The binder covers a surface of a HotDog ACOT-type domain-containing protein from Bacteroidales, made up of a strand, the extended loop that follows it, and a neighbouring helix with its lead-in loop. All structures and binding effects described here are computer predictions, not measurements.

Target sequence, possibly one domain of the full protein: MALEKVINYKMIKSEDLNHHGTLFAGRCSEWFVETSFIAAGSRLNPKHIVCLKVHGLEFLHPMRLGNILGFESSIVHVGRTTLTVYTKIHEINSPNIKRLDGFITFCYVDNESKSTPHNLTLEFSTEEEKHLHERAANLMQSRD

Starting binder, a 69-residue minibinder: GRSIYLDLSDLGGNLRNKDNALAFAESLRERAQRVDDDADDDDDEGKYYAEGLREVAIGFERIADKFFS

Predicted structure:
């Protein structure tokens, strides 16, 4: 089953800035993890989802006071017990310019926090989806 | 062209539990310290990179505290 994109919006406020007047990268990282988790939780019970691994982050453009960020998340790879989410960030007035992206993997667990099958499957309808799936699959093969 | 503001693409982090999330944050701080140790006084790009690493480290310390408390 192909999973739809989940979009979350965040407005940058003065409390979110570093001393350079740009979005504090820690705050952005919190939002990245949170919005990625929401995408996984849209399909599976959130009480049974735990973070496993962030696969790196690429901050492409600074973000500033008054910017409104769209976090666009989708599940792009599933294993037997795992789900990998791709999240990209754009600014609402320039939606084609990627500000940040990254992959994060979650695990589905039982009530004893042991990995358990989630039974999701994915179907891809676009070349972009297939490409993201392949990128996620390659990251999962890097088991260190 | 495309400008990479802060490239952490080579720094994946294990988030399986609080200790692993904190260890990832520490690895970012250690990378930042190595950048500072290798930088001369006029390396503004290195200083921004190290600062960014420390900002992300704080973010993952907060994630460790909130997600695994």
């Amino acid at each position: 089953m192909a999973l739809e994109k989940v979009i979350n919006y965040k407005m940058i406020k003065s409390e979110d800035l570093n001393h350079h007047g740009t979005l504090f990268a820690g705050r952005c990282s919190e939002w990245f993890v949170e919005t990625s988790f929401i995408a996984a939780g849209s399909r599976l019970n959130p009480k049974h989802i735990v973070c496993l691994k962030v696969h790196g982050l690429e901050f492409l453009h600074p973000m500033r006071l008054g910017n409104i960020l769209g976090f666009e998340s989708s599940i792009v790879h599933v294993g037997r017990t795992t789900l990998t989410v791709y999240t990209k960030i754009h600014e609402i007035n320039s939606p084609n310019i990627k500000r940040l992206d990254g992959f994060i993997t979650f695990c589905y667990v039982d009530n004893e926090s042991k990995s358990t099958p989630h039974n999701l499957t994915l179907e891809f309808s676009t070349e972009e989806e297939k490409h993201l799936h392949e990128r996620a699959a390659n990251l999962m093969q890097s088991r260190d | 062209g495309r400008s990479i503001y802060l490239d952490l693409s080579d720094l994946g982090g294990n988030l399986r539990n609080k200790d692993n999330a904190l260890a990832f944050a520490e690895s970012l701080r250690e990378r930042a310290q190595r950048v500072d140790d290798d930088a001369d006084d006029d390396d503004d790009e290195g200083k921004y990179y190290a600062e960014g690493l420390r900002e992300v480290a704080i973010g993952f310390e907060r994630i460790a505290d909130k997600f695994f408390s």

At the start, the binder's N-terminal loop runs along the target from Leu52 to Pro62. Its second helix lies across target residues from Asn18 to Phe37, and its first helix touches target Val54. Each variant is made from the working design, the best so far, and compared with it.

## Variant 1: N20H

N20H leaves predicted binding about the same. Position 20 is in the binder's first helix, and neither asparagine nor histidine makes steady contact with the target, so the imidazole ring has no evident partner. The starting binder remains the working design.

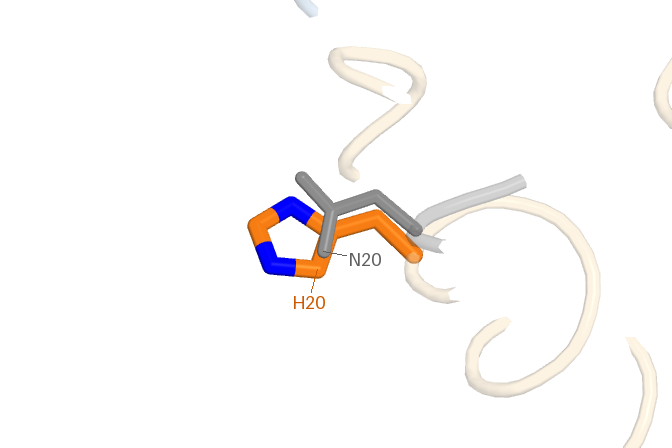
N20H, with no target residue near enough to draw; in the close-ups the old side chain is gray, the new one orange and target residues blue. Throughout, dashed lines are the polar contacts of just the one model drawn; only those that persist from model to model count as bonds in the text.

## Variant 2: L6D/F68Y

L6D/F68Y is predicted to bind more tightly and becomes the working design. Binder Leu6, in the N-terminal loop, packed against target Phe59 and shared a backbone hydrogen bond with it, whereas Asp6 has no steady contact. Binder Leu8 takes over both roles, and binder Asp10 now pairs with the backbone of target Leu57, Leu8's former partner.

The loop thus appears to slide by two residues, perhaps because a charged aspartate is a poor match for the phenyl ring. Position 68 only grazes target Cys51, as either phenylalanine or tyrosine. The changes come together, so neither can take the credit alone.

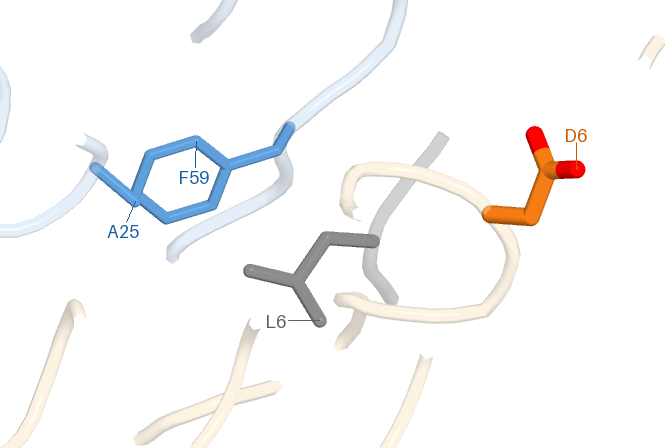
L6D, shown with target Ala25 and Phe59.

## Variant 3: I4V/L11V/G46A

With I4V/L11V/G46A the modelled interaction gets stronger, and all three changes are carried forward. Binder Val11 keeps the leucine's backbone hydrogen bonds to target Gly56 and Leu57 but no longer packs on Phe59. Valine favors an extended backbone, which may suit this pairing. Binder position 4 still only brushes target Asn18 and His20, while Ala46 might steady the second helix without any lasting target contact.

Elsewhere, binder Ser3 gains packing on target Pro62 and binder Tyr5 on Ala25, while binder Phe60 loses touch with target Leu57. This variant cannot show which change matters most.

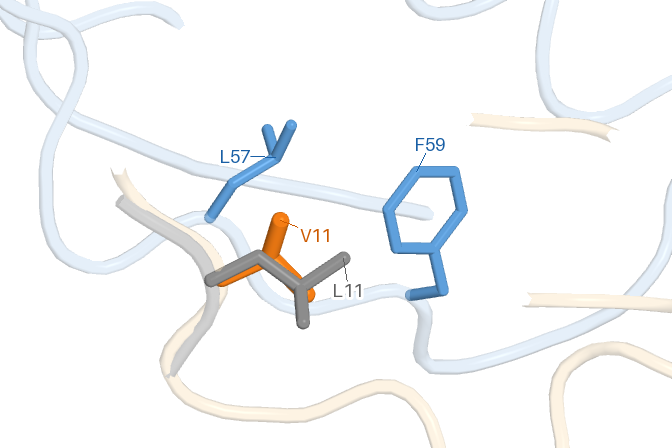
L11V beside target Leu57 and Phe59.

## Variant 4: I58V

I58V makes no appreciable difference in the prediction and is not kept. From the binder's second helix, both isoleucine and valine rest against target Phe24. The smaller branched side chain seems sufficient to cover that ring.

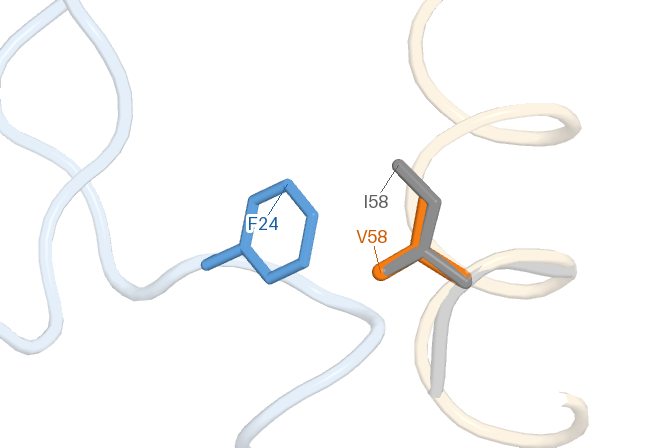
I58V next to target Phe24.

## Variant 5: L8F/R16L

Predicted binding is far weaker with L8F/R16L, which is set aside. The model cannot place this variant with confidence, so only the earlier contacts offer clues. In the binder's loop, Leu8 packed and paired backbones with target Phe59, and Arg16 did the same with target Leu52. A rigid ring at 8 might crowd the pairing, or a hydrophobic leucine might be unsuitable at 16.

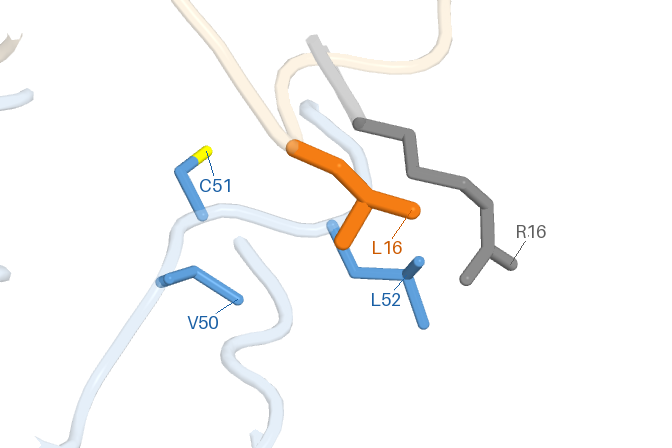
R16L with target Val50, Cys51 and Leu52.

## Variant 6: D10F/Y48Q

D10F/Y48Q comes out far behind in the prediction and is dropped. Binder Asp10 made hydrogen bonds through its backbone to target Leu57 and Glu58. Phe10 merely packs on Leu57, although it removes the like-charge pairing with Glu58. In the second helix, binder Gln48 loses the packing that tyrosine had on target His20.

Binder Val11 also loses its bond to target Gly56, and binder Tyr5 leaves target His61 and Met63. New packing of binder Val56 on target Ala25 apparently cannot offset these losses, which may stem from either change.

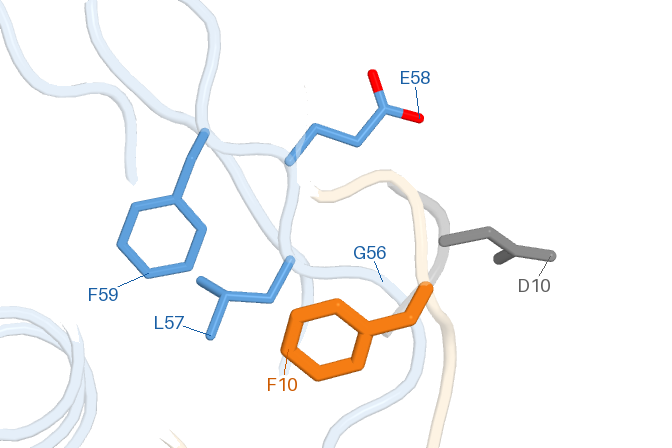
D10F alongside target Gly56, Leu57, Glu58 and Phe59.

## Variant 7: S3Q/Y5F/L15N

S3Q/Y5F/L15N is predicted to bind much more weakly and is not adopted. No reliable pose emerges. In the working design's loop, Tyr5 packs among target Ala25, Phe59, His61, Pro62 and Met63 and hydrogen-bonds to the backbone of Leu23. Phenylalanine lacks the hydroxyl likely to make that bond. Asn15 puts a polar amide where binder Leu15 covered target Cys51 and Val54, and Gln3 enlarges a binder residue lying against target Pro62. Any of these could contribute.

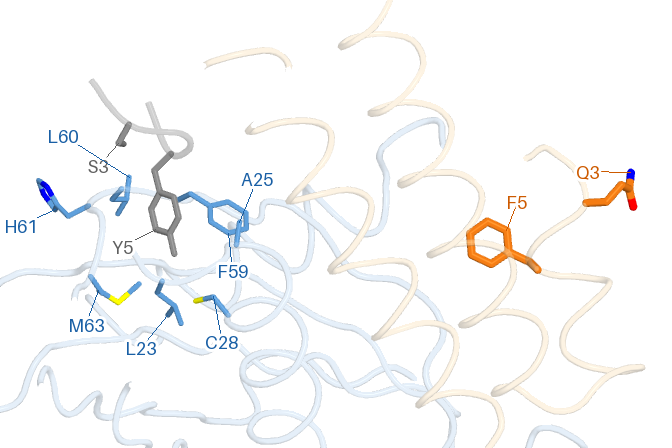
Y5F and S3Q laid onto the earlier design's pose, with target residues including Leu23, Ala25, Phe59, His61 and Met63.

## Variant 8: R16S

R16S strengthens the modelled interaction and joins the working design. Binder Ser16 retains the arginine's backbone hydrogen bond and packing with target Leu52, and binder Phe60 regains contact with target Leu57. Arginine had no salt bridge here, so a small polar residue may provide the same pairing without a long, flexible side chain to accommodate. The local contacts alone do not explain the gain.

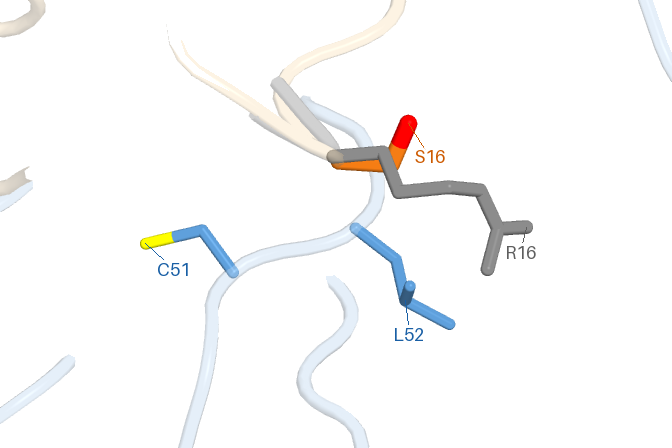
R16S beside target Cys51 and Leu52.

## Variant 9: E55R/G59P/F67Y

For E55R/G59P/F67Y, predicted binding is far weaker, and the working design stands. The variant has no dependable placement on the target. All three changes fall in the binder's second helix, where Glu55 hydrogen-bonded to target Asn18 and the backbone of Ala25. Arginine reverses that charge and is a donor rather than an acceptor. Proline at 59, close to target Gly26 and Glu30, could kink the helix, and Tyr67 adds a hydroxyl to a ring that packed on target Val33 and Glu34. Their separate effects are unknown.

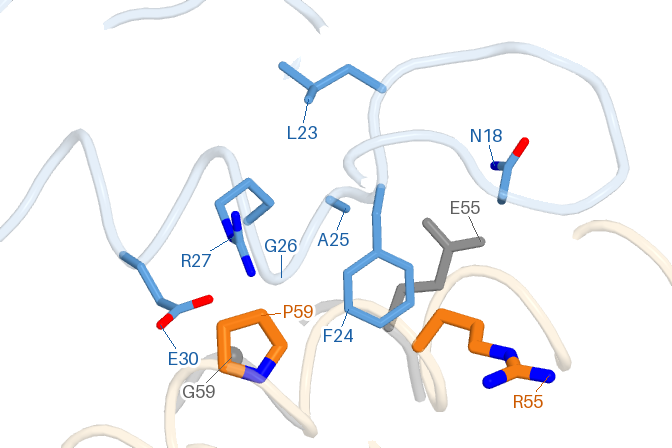
E55R and G59P placed on the earlier design's pose, with target residues including Asn18, Ala25, Gly26 and Glu30.

## Variant 10: S16I

S16I falls far behind in the prediction, so serine stays. Binder Ile16 still packs on target Leu52 but loses the backbone hydrogen bond that both serine and arginine made. Further along the loop, binder Asp10 loses its bonds to target Leu57 and Glu58. A bulky hydrophobic residue here seems to pull the loop out of alignment, which would also fit the result for the variant containing Leu16.

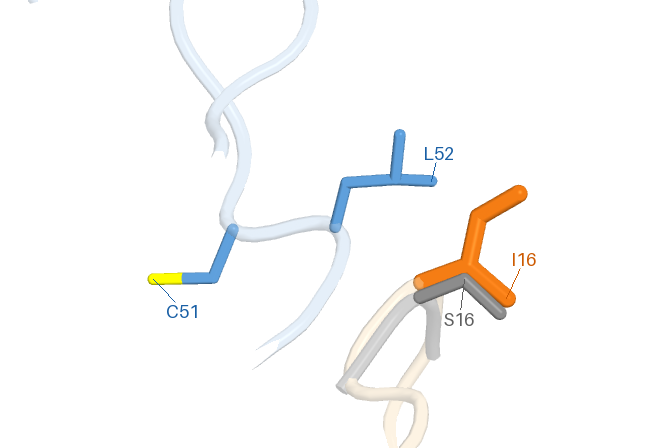
S16I with target Cys51 and Leu52.

## Variant 11: V11H/F67N

The modelled interaction gets much weaker with V11H/F67N, and neither change is retained. The binder's position becomes uncertain. Its Val11 had paired with the backbone of target Gly56 and Leu57 and, in the current working design, packs on Leu57; histidine is larger and more polar. At the end of the second helix, asparagine cannot supply the broad nonpolar face that binder Phe67 laid on target Val33 and Glu34. Either change might be responsible.

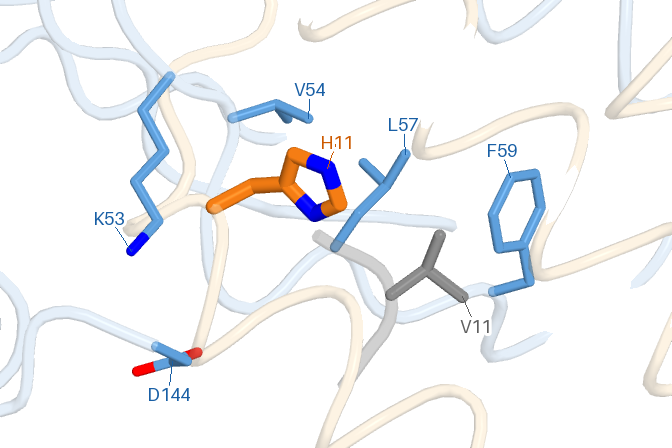
V11H overlaid on the earlier design's pose, with target Lys53, Val54, Leu57, Phe59 and Asp144.

## Variant 12: L8D/E51H/R62Q

L8D/E51H/R62Q is predicted to bind far more weakly and is discarded. With no trustworthy pose, the explanation is tentative. Asp8 puts a charge where binder Leu8 packed on target Phe59. In the second helix, His51 replaces the glutamate that hydrogen-bonded to target His20. Neutral Gln62 cannot form binder Arg62's salt bridge with target Glu30, though it also removes a positive charge near target Arg27.

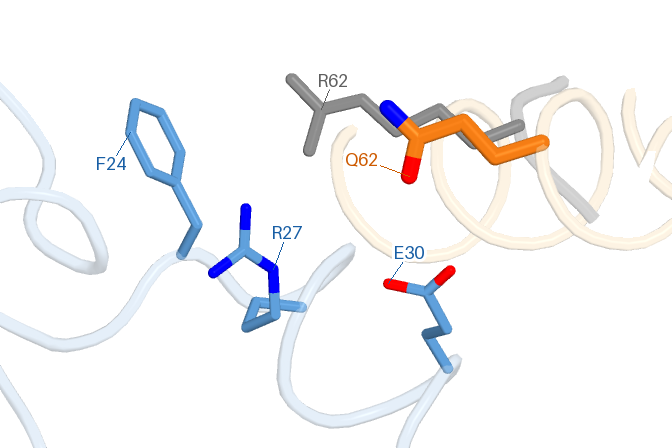
R62Q near target Phe24, Arg27 and Glu30.

## Variant 13: L8I

L8I leaves predicted binding much weaker, and leucine is kept. Binder Ile8 still packs on target Phe59, but the backbone hydrogen bond to that residue is gone. Isoleucine has the same atoms as leucine and branches closer to the main chain, which may hold the two backbones apart. Together with the variants containing Phe8 and Asp8, this suggests that the site needs leucine's shape as well as its nonpolar character.

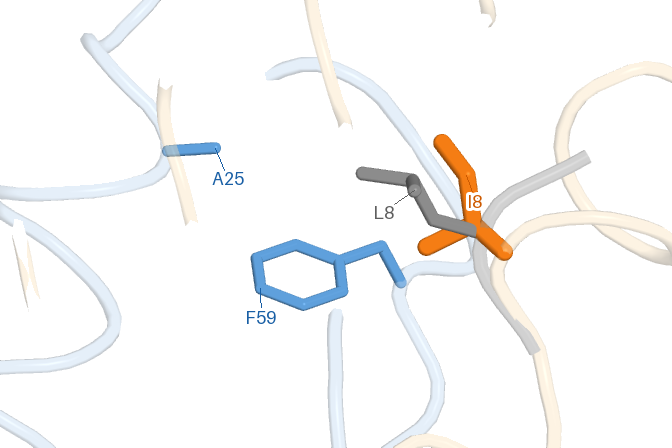
L8I with target Ala25 and Phe59.

## Variant 14: S3N/D10Y

S3N/D10Y trails by a wide margin in the prediction and goes no further. Binder Asn3 loses the serine's contact with target Pro62. Binder Tyr10 only skims target His55 and Gly56, without the aspartate's hydrogen bonds to Leu57 and Glu58. Binder Tyr5 also comes away from target Leu23, Ala25 and His61, while binder Val56 picks up Ala25. As with Phe10, an aromatic residue accompanies a loosened loop, but neither has been tried alone.

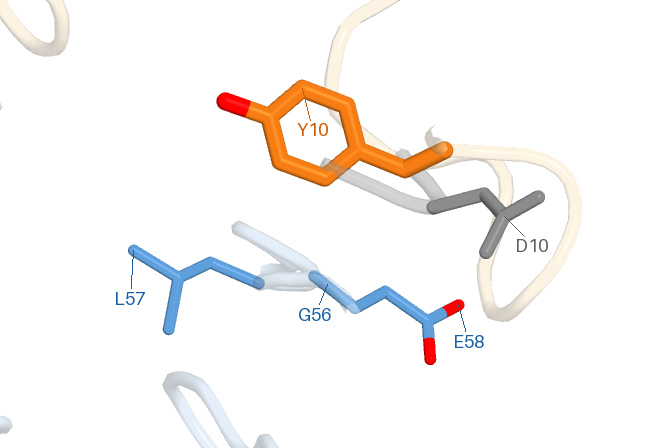
D10Y beside target Gly56, Leu57 and Glu58.

## Variant 15: V11F/E55R/R62D

V11F/E55R/R62D greatly weakens the modelled interaction, leaving the working design unchanged. The prediction settles on no clear pose. Phe11 brings a large ring into the binder loop where valine fitted against target Leu57. On the helix, Arg55 again removes the carboxylate by target Asn18 and Ala25, and Asp62 would face the like charge of target Glu30 in place of a salt bridge. The loss cannot be assigned to one change.

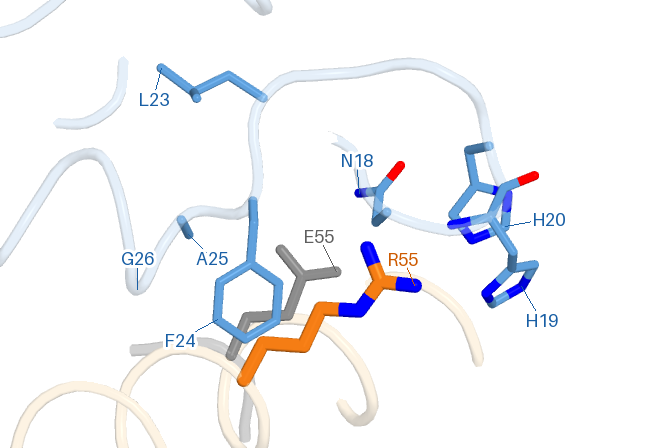
E55R laid over the earlier design's pose, with target residues including Asn18, Phe24, Ala25 and Gly26.

## Variant 16: E55S

With E55S the binder is predicted to bind far more weakly, so glutamate remains. This change alone is enough to leave the pose unresolved. Binder Glu55 packed on target Asn18, Phe24 and Ala25, hydrogen-bonded to Asn18 and the Ala25 backbone, and made a backbone bond to Gly26.

Backbone NH groups at the start of a helix, as at target Ala25, are good partners for a carboxylate. Serine is short and neutral, and arginine has the opposite charge, so both reach and negative charge plausibly matter.

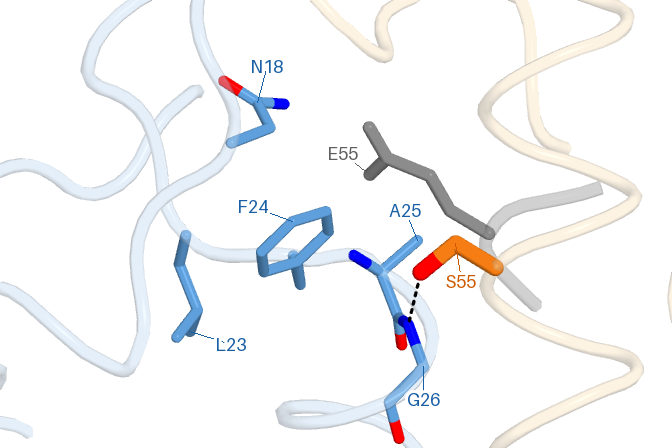
E55S with target Asn18, Leu23, Phe24, Ala25 and Gly26.

## Variant 17: V11L

V11L comes out behind in the prediction, and valine is retained. Binder Leu11 keeps the backbone bonds to target Gly56 and Leu57, but its packing moves from Leu57 to Phe59. This reversal isolates one change from variant 3 and suggests that valine contributed to that gain. A compact side chain seems to fit best, consistent with the variants containing His11 and Phe11.

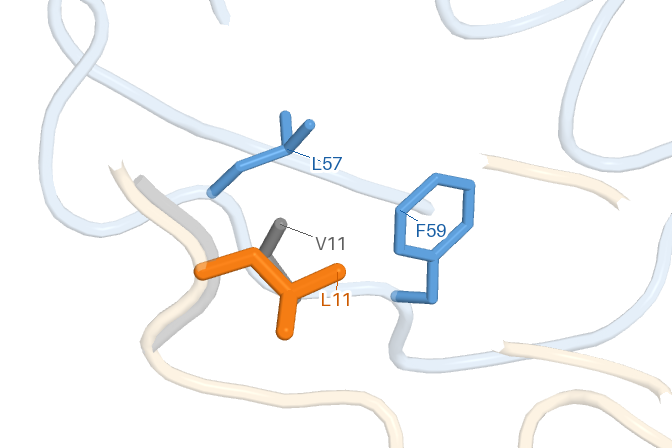
V11L next to target Leu57 and Phe59.

## Variant 18: V56F/K66E

Predicted binding is much weaker for V56F/K66E, which is not carried forward. The model finds no convincing arrangement for the pair of proteins. Binder Val56 packed on target Phe59 from the second helix, where a phenyl ring may be too large. Glu66 replaces the binder lysine's salt bridge to target Glu30 with likely repulsion. Either or both could account for the result.

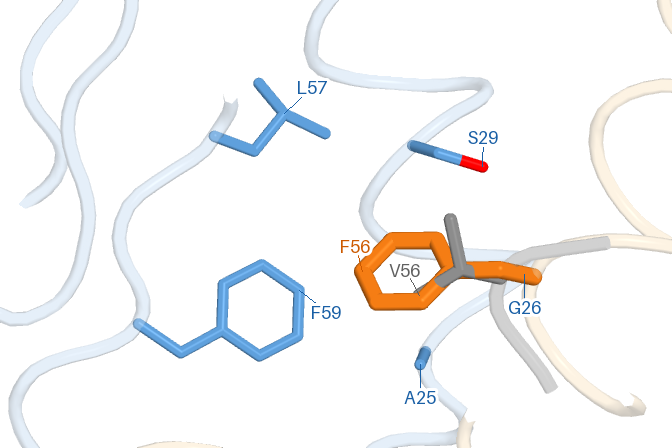
V56F among target Ala25, Gly26, Ser29, Leu57 and Phe59.

## The resulting design

The best design overall is variant 8, which carries I4V/L6D/L11V/R16S/G46A/F68Y. It is predicted to bind far more tightly than the starting binder, and its interface is modelled with confidence.

Final sequence: GRSVYDDLSDVGGNLSNKDNALAFAESLRERAQRVDDDADDDDDEAKYYAEGLREVAIGFERIADKFYS

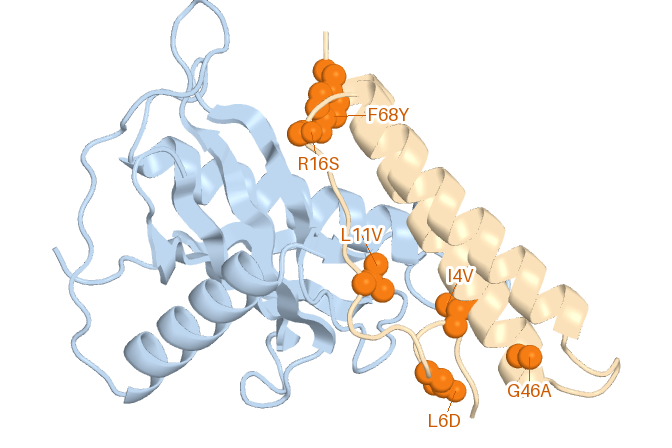
The whole final complex, with the target pale blue, the binder pale orange and side chains that differ from the start as orange spheres.

## What the predictions favor

The predictions favor a binder loop that pairs its backbone with the target from Leu52 to Phe59, through binder positions 8, 10, 11, 13, 15 and 16. Single changes support leucine at 8, compact valine at 11 and small, polar serine at 16. Isoleucine at 8 or 16 is best avoided, since it keeps the packing but loses backbone bonds. On the second helix, the clearest preference is for Glu55, reaching to target Asn18 and Ala25.

Other preferences rest on contacts and combined changes, so they are less certain. In the binder's loop they are a small residue at 3, tyrosine at 5, aspartate rather than an aromatic at 10, and leucine at 15. On its second helix, Tyr48 and Glu51 meet target His20, Val56 meets Phe59, and positive Arg62 and Lys66 pair with Glu30. Nonpolar Phe60, Ile63 and Phe67 cover the area around target Val33, while isoleucine or valine at 58 serves for target Phe24.

The predictions argue against added bulk along the paired loop, proline within the contacting helix, acidic residues facing target Glu30, and replacing the carboxylate at binder position 55.